The target is a DUF3291 domain-containing protein from Bradyrhizobium.

Target sequence: MVYVSMTGFRPKGVMQLPMFWWRTRSSFVQARRAPGNLLTAVRVIGGVYYTLTAWADPASMRRFVLAGAHLQATKSSSKLGTGWVFGYACDEIPDWDSVYELWKLHRREV

Starting minibinder sequence: GESAEEIFRAIDELDDRYPTALMARKFFEAVSRAVEAARGDREAARRLVRGLMASFDAMRDEARRSGDEGAPAELRGVDVFFRILQYFLDRLN

In silico complex, binder last:
């Protein structure tokens, strides 16, 4: 079983980009180094910054979500812009486009 | 001053283990749109660009205070954002 998470974030404006990028870079590095991470990828589409992560087990994903740079980014995100989240479990590591199509249908604003 | 071609060449040379090159390209586009939105008010556009420089300085100071991990190497990658900002500032003077 592979556990998949996609987040999207729209910064409020150009003035929020420096801190957003530092926080996002820190969270990206944390994810890539975390035990159980199978995939960490980012894209920018239409002014929205997407992060896709995939995990071997739910405990690994939970540990990532609840600590470190990712937790700090989550706590400050409302000051920097608007975010959306989506997650699910599947049999194999999915490709980006497959996750993105599901995200467009099922995302929740946070 | 530095040309856009020189900046984009520097962006293309960045190590992309973290997608700094992608972020630099999007930053150039975002600043360009923000400067265009201030069209006709060059002082407002200058304040915007200088404000962004100050925001990057504050971010670097925070990173230096809090991080002793990969911060020095990652802070070198930030120089391209200052080069982008200087490019726009030069054209507003």
């Amino acid at each position: 079983m592979v556990y998949v998470s996609m987040t999207g974030f729209r910064p409020k404006g150009v003035m929020q980009l420096p801190m957003f990028w530092w926080r996002t870079r820190s969270s990206f590095v944390q994810a890539r180094r975390a035990p159980g991470n199978l995939l960490t990828a980012v894209r920018v589409i239409g002014g929205v910054y997407y992060t896709l992560t995939a995990w071997a087990d739910p405990a690994s994903m939970r540990r990532f979500v609840l600590a470190g740079a990712h937790l700090q980014a989550t706590k400050s995100s409302s000051k920097l812009g608007t975010g959306w989240v989506f997650g699910y479990a599947c049999d194999e590591i999915p490709d980006w486009d497959s996750v993105y199509e599901l995200w467009k249908l099922h995302r929740r604003e946070v | 001053g530095e040309s856009a071609e020189e900046i984009f060449r520097a962006i293309d040379e960045l190590d992309d283990r973290y997608p700094t090159a992608l972020m630099a390209r999007k930053f150039f586009e975002a600043v360009s749109r923000a400067v265009e939105a201030a069209r006709g008010d060059r002082e407002a556009a200058r304040r915007l660009v200088r404000g962004l420089m100050a925001s990057f300085d504050a971010m670097r100071d925070e990173a230096r205070r809090s991080g002793d991990e990969g911060a020095p190497a990652e802070l070198r990658g930030v120089d391209v954002f200052f080069r982008i900002l200087q490019y726009f500032l030069d054209r507003l003077n």

All structures and binding effects here are predicted by computation, and none has been measured in a lab.

The first candidate is Glu74Ala, and its predicted affinity for the target increases. In the starting design, Glu74 on binder helix 4 forms a salt bridge with target Arg25. Alanine gives up that charge pair but still lies against Arg25 and also meets target Trp22. Nearby, the backbone of binder Gly70 gains a hydrogen bond to Arg25, and binder Met59 reaches target Pro18 and Met19. A smaller side chain may let the helices settle closer, which could be worth more than the salt bridge. This candidate becomes the template, the design on which further substitutions are made.

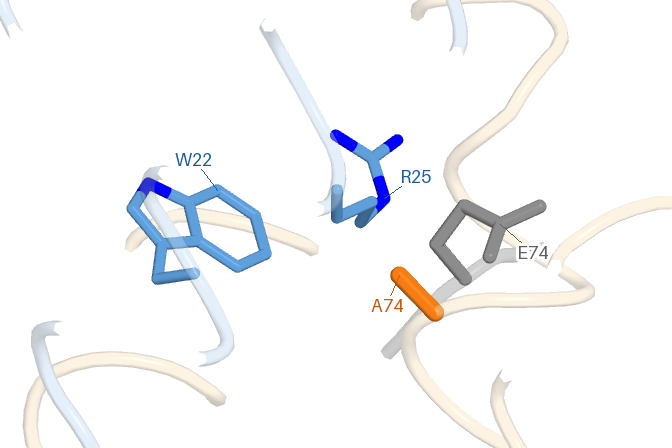
Glu74Ala beside target Trp22 and Arg25, with the old side chain in gray, the new one in orange and target residues in blue. These views use one predicted model apiece and draw its polar contacts as dashes; the text counts only contacts that most of the models share.

For the Met59Ile candidate, binding to the target probably improves. Both side chains at this helix 3 position contact target Pro18, Met19 and Trp22. What changes is that binder Glu62 gains a hydrogen bond to Trp22 and a salt bridge with target Arg23. Isoleucine is branched and less flexible than methionine, so it may offer the same hydrophobic patch a firmer surface. Met59Ile joins the template.

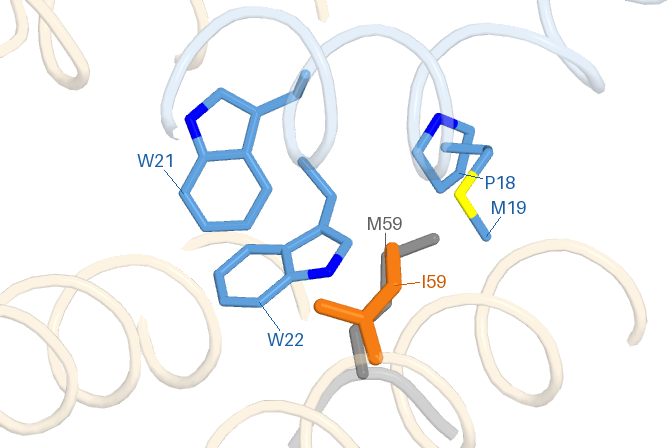
Met59Ile with target Pro18, Met19, Trp21 and Trp22.

Computed affinity following Ala73Leu turns out essentially unchanged. Ala73, on binder helix 4, only grazes target Arg25, and leucine finds no lasting partner at all. Binder Asp68 picks up a salt bridge with Arg25, without evident benefit. Extra hydrophobic bulk seems to offer little where it has no target surface to cover, and the template keeps Ala73.

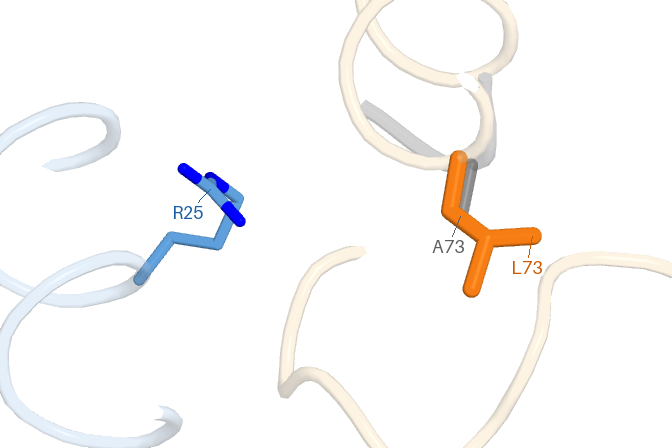
Ala73Leu near target Arg25.

The Val31Glu candidate is predicted to be a worse binder than the template. Either residue at this helix 2 position makes only marginal contact with target Val14. Elsewhere, binder Ile59 loses target Met19 and binder Glu62 loses its salt bridge to target Arg23, although binder Tyr18, Phe27 and Leu48 gain contacts with target Val29, Val14 and Met15, respectively. A carboxylate may be poorly suited to these nonpolar surroundings and shift how the binder sits. Val31 stays.

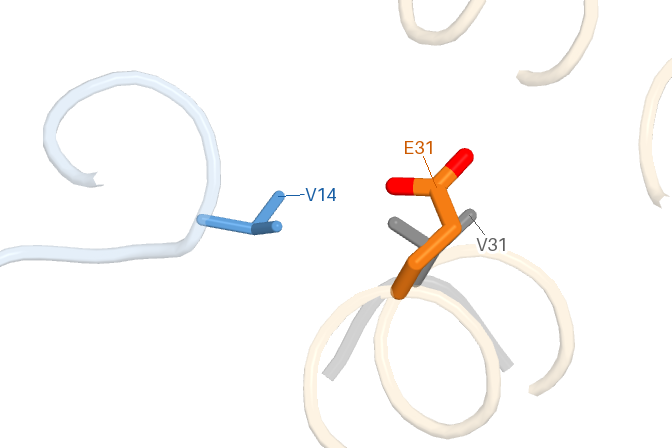
Val31Glu near target Val14.

For the binder carrying Pro19Leu, the modelled association with the target is on par with the template's. Pro19, at the start of binder helix 2, rests against target Phe28, and leucine extends that contact to target Thr24 and Val42. Binder Tyr18 also reaches target Val29, binder Phe27 meets target Pro18, and binder Asp68 pairs with target Arg25. Leucine appears to fit, but the contacts do not explain why these additions bring no gain. Proline is retained.

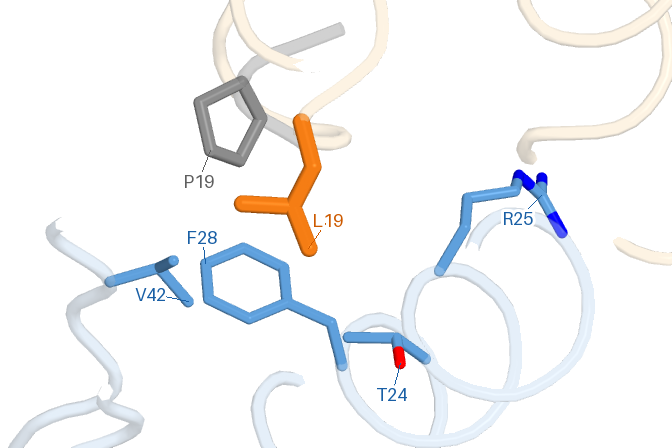
Pro19Leu with target Thr24, Arg25, Phe28 and Val42.

The Ala74Tyr candidate's predicted affinity for the target decreases. Alanine here touches target Trp22 and Arg25, whereas tyrosine lies against target Trp21 and Trp22 and leaves Arg25. Binder Asp68 gains a salt bridge with that arginine, while the one between binder Glu62 and target Arg23 disappears. Since alanine outperforms both glutamate and tyrosine, the likely lesson is that this part of helix 4 needs a small side chain, even with aromatic partners within reach. Ala74 stays.

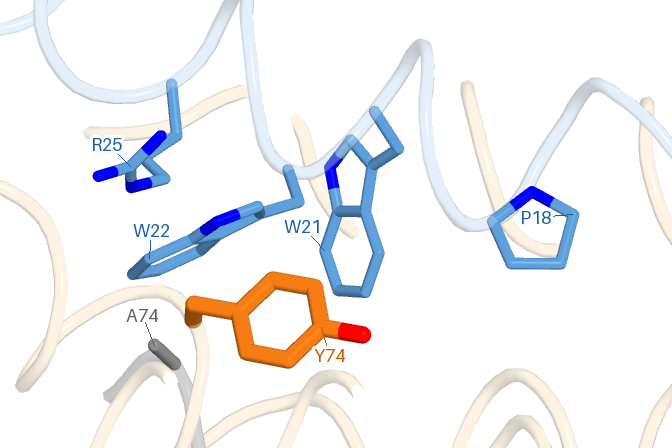
Ala74Tyr with target Pro18, Trp21, Trp22 and Arg25.

With Thr20Leu, binding is expected to deteriorate. Threonine and leucine both contact target Trp21 from binder helix 2, but with leucine, binder Met23 loses touch with target Phe20, while binder Ala34 gains target Val14. The longer side chain may nudge the helix out of its preferred position, and it also removes a hydroxyl that could serve as a polar partner for the indole. The template keeps Thr20.

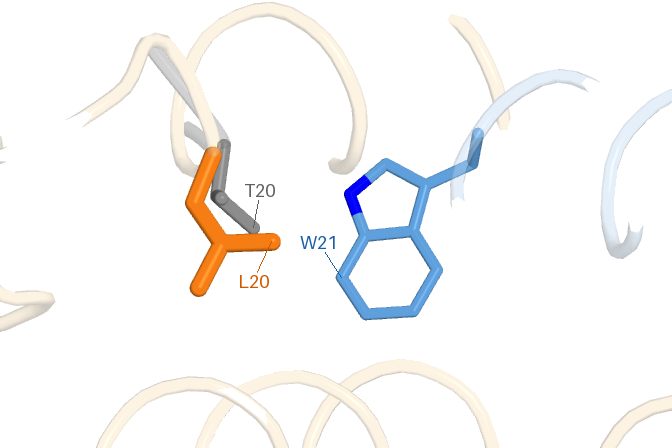
Thr20Leu beside target Trp21.

Predicted affinity after Glu69Ser comes out about the same. Glu69 lies in the binder loop between helices 3 and 4 and has no persistent contact with the target, and serine merely brushes target Arg33. Removing a charge that has no partner apparently costs little. The substitution is not carried forward.

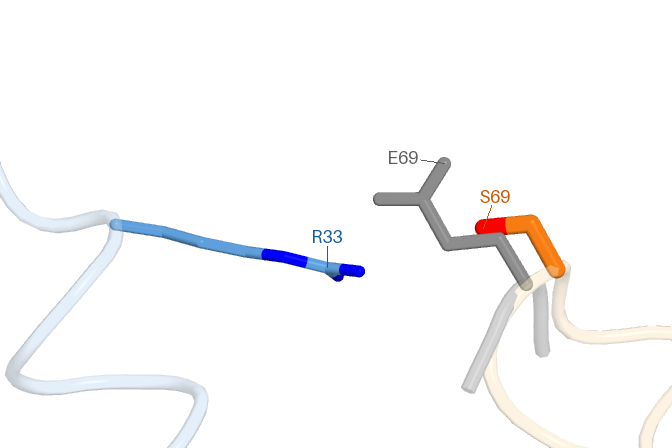
Glu69Ser near target Arg33.

The Glu69Trp candidate is modelled to be as good a binder as the template. Like glutamate, the large indole finds no stable place on the target. The salt bridge between binder Glu62 and target Arg23 is lost without a clear penalty, which suggests that its loss alone does not explain the results for Val31Glu and Ala74Tyr. The template is unchanged.

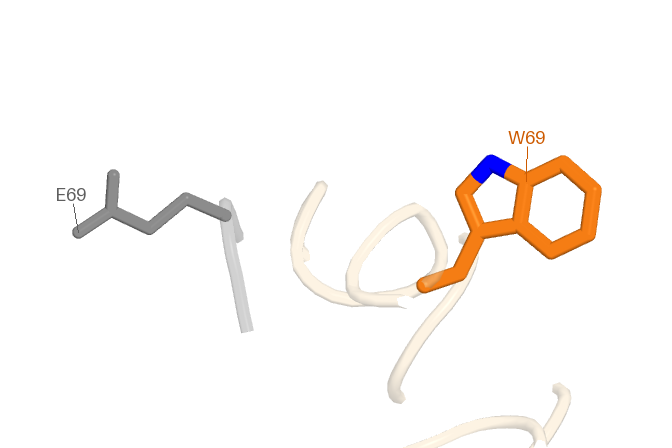
Glu69Trp, with the old binder laid onto the new pose and no target residue close enough to be drawn.

With Glu69Asp, the predicted association is level with the template's. Aspartate keeps the negative charge on a shorter side chain and, unlike glutamate, forms a salt bridge with target Arg33. Charge pairs on a flexible loop compete with water and often add little, which may be the case here. With serine, tryptophan and aspartate all neutral, position 69 looks permissive, and it remains glutamate.

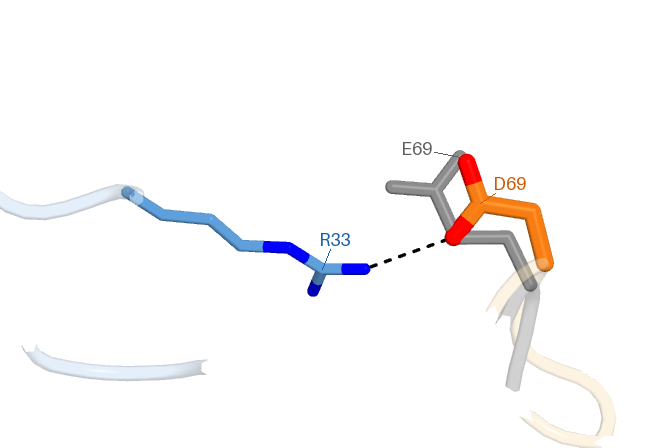
Glu69Asp with target Arg33.

The Phe27Tyr candidate's computed affinity for the target is maintained. Phe27 on binder helix 2 leans on target Leu17. Tyrosine preserves that contact, adds target Trp21, and hydrogen-bonds to the backbone of both residues. Binder Ala34 also meets target Val14, and binder Asp68 pairs with target Arg33. A hydroxyl must shed water to enter an interface, so the new bonds may only repay that cost. Phe27 is kept.

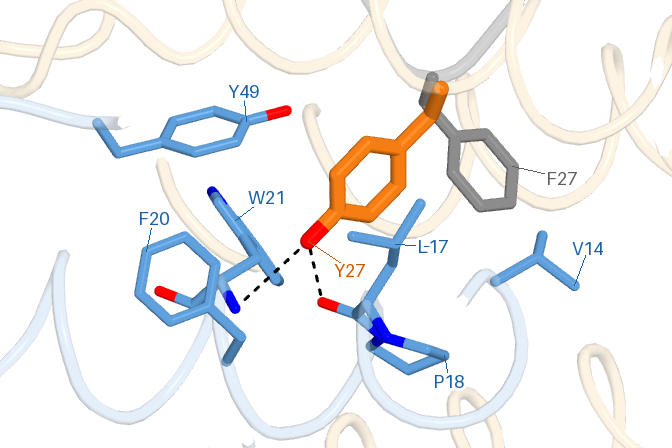
Phe27Tyr with target Val14, Leu17, Pro18, Phe20, Trp21 and Tyr49.

For the Ala63Ile candidate, binding is predicted to improve. This helix 3 position contacts target Trp22 both before and after, and the only new contact is between binder Pro19 and target Thr24. Isoleucine probably covers more of the broad indole than a methyl group can, alongside binder Ile59 one turn away. Ala63Ile enters the template with Glu74Ala and Met59Ile.

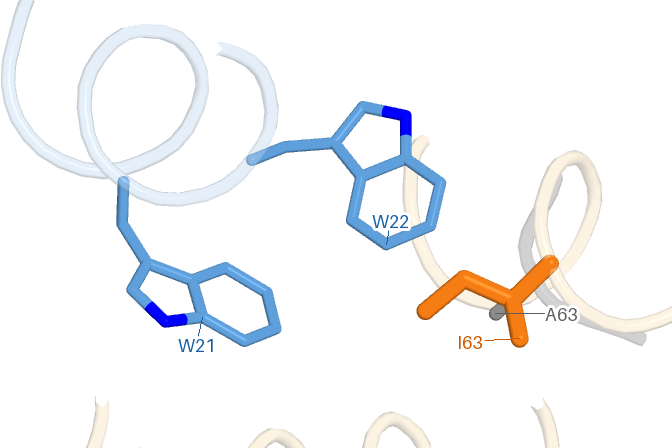
Ala63Ile beside target Trp21 and Trp22.

Modelled affinity following Pro19Gly turns out lower. In the current template, binder Pro19 nestles against target Thr24, Arg25 and Phe28, while glycine keeps only a faint contact with Phe28. The preceding binder loop also changes partners: Asp16 loses its packing and salt bridge with target Arg25, Tyr18 trades target Val42 for Arg25 and Val29, and Arg17 gains a backbone hydrogen bond to target Arg32. Glycine likely leaves a gap and loosens the start of helix 2. Pro19 stays.

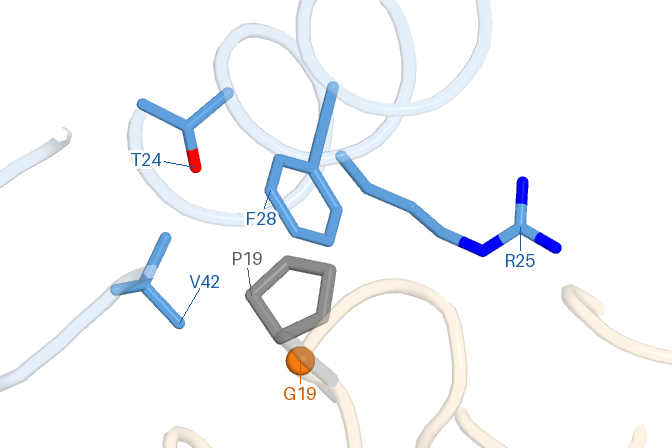
Pro19Gly with target Thr24, Arg25, Phe28 and Val42.

The Pro19Trp candidate is expected to be a weaker binder than the template. Tryptophan keeps proline's partners, adds target Phe20, Val42 and Tyr49, and hydrogen-bonds to target Thr24. Binder Phe27 and Ala30 also gain target Pro18 and Val14, respectively. However, packing is lost between binder Asp16 and target Arg25, binder Leu22 and target Arg43, and binder Met23 and target Thr24. The ring may make room for itself at its neighbors' expense. Taken with glycine and the earlier leucine, this suggests a site for a medium-sized side chain, and proline remains.

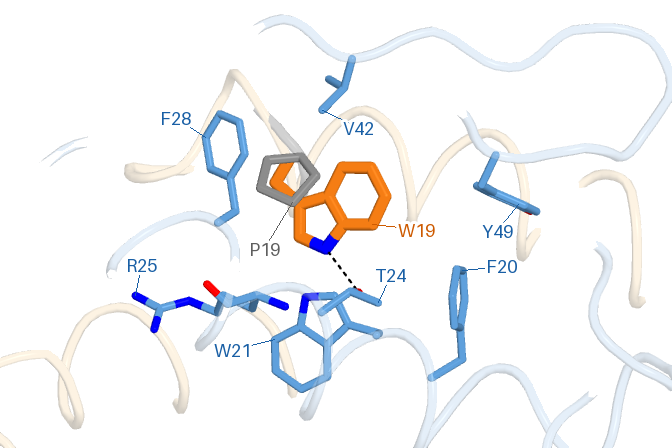
Pro19Trp with target Phe20, Trp21, Thr24, Arg25, Phe28, Val42 and Tyr49.

For the binder carrying Val31Ala, the computed association matches the template's. Alanine, like valine, just skims target Val14, and no other contacts change. Valine's bulk therefore seems dispensable, which points to glutamate's charge or length as the earlier problem at this position. The template keeps Val31.

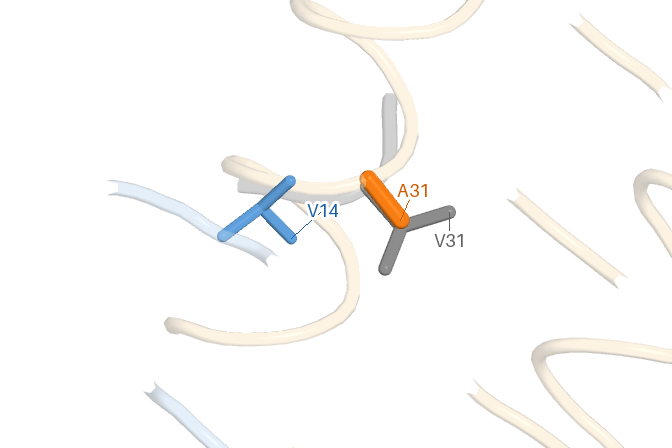
Val31Ala near target Val14.

The Ser55Ala candidate's predicted affinity holds steady. Both small residues sit against target Pro18 from binder helix 3, and binder Leu48 gains a contact with target Val14. The serine hydroxyl makes no hydrogen bond to the target, which may be why removing it matters little. The substitution is not adopted.

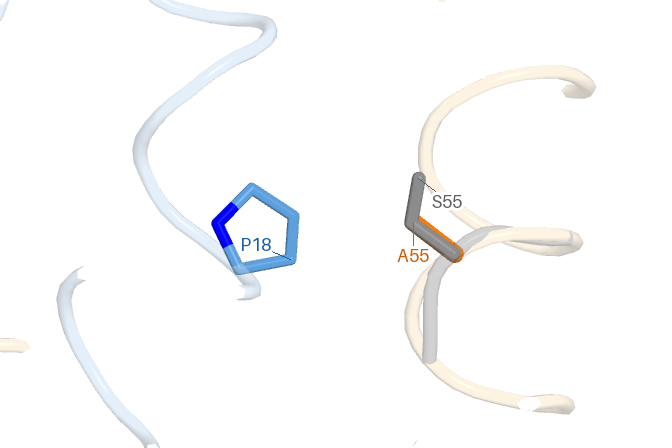
Ser55Ala beside target Pro18.

The best design overall is Met59Ile/Ala63Ile/Glu74Ala. It is predicted to bind far better than the starting design, and its interface is modelled with confidence.

Final sequence: GESAEEIFRAIDELDDRYPTALMARKFFEAVSRAVEAARGDREAARRLVRGLMASFDAIRDEIRRSGDEGAPAALRGVDVFFRILQYFLDRLN

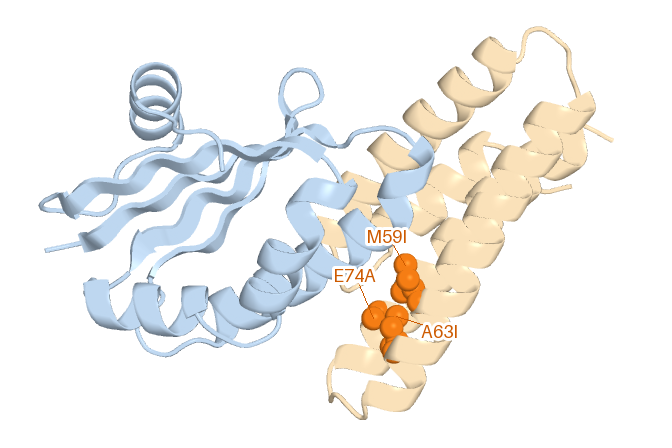
The whole final complex, with the target in pale blue, the binder in pale orange and the Met59Ile/Ala63Ile/Glu74Ala side chains as orange spheres.

Against this target, the predictions favor a close hydrophobic fit around its helical Pro18, Trp21 and Trp22. Branched nonpolar side chains do well at binder positions 59 and 63, both against target Trp22, together with a small residue at 74 next to target Arg25. Binder Thr20, Met23, Phe56, Val78 and Phe81 surround target Trp21, with threonine supplying a hydrogen bond in the final model and outperforming leucine. Binder position 19 suits a medium-sized nonpolar residue, proline or leucine, facing target Thr24 and Phe28. Binder Tyr18, Leu22 and Lys26 cover the target strand from Val42 to Val44, and binder Leu52 covers target Val14, Met15 and Pro18, although no candidate tests these positions.

The predictions disfavor glutamate or tyrosine at binder position 74, glycine or tryptophan at 19, leucine at 20 and glutamate at 31. They are indifferent to the substitutions tried at 27, 55, 69 and 73, even those that add hydrogen bonds or a salt bridge. What they favor most is nonpolar side chains sized to the space available around target Trp22.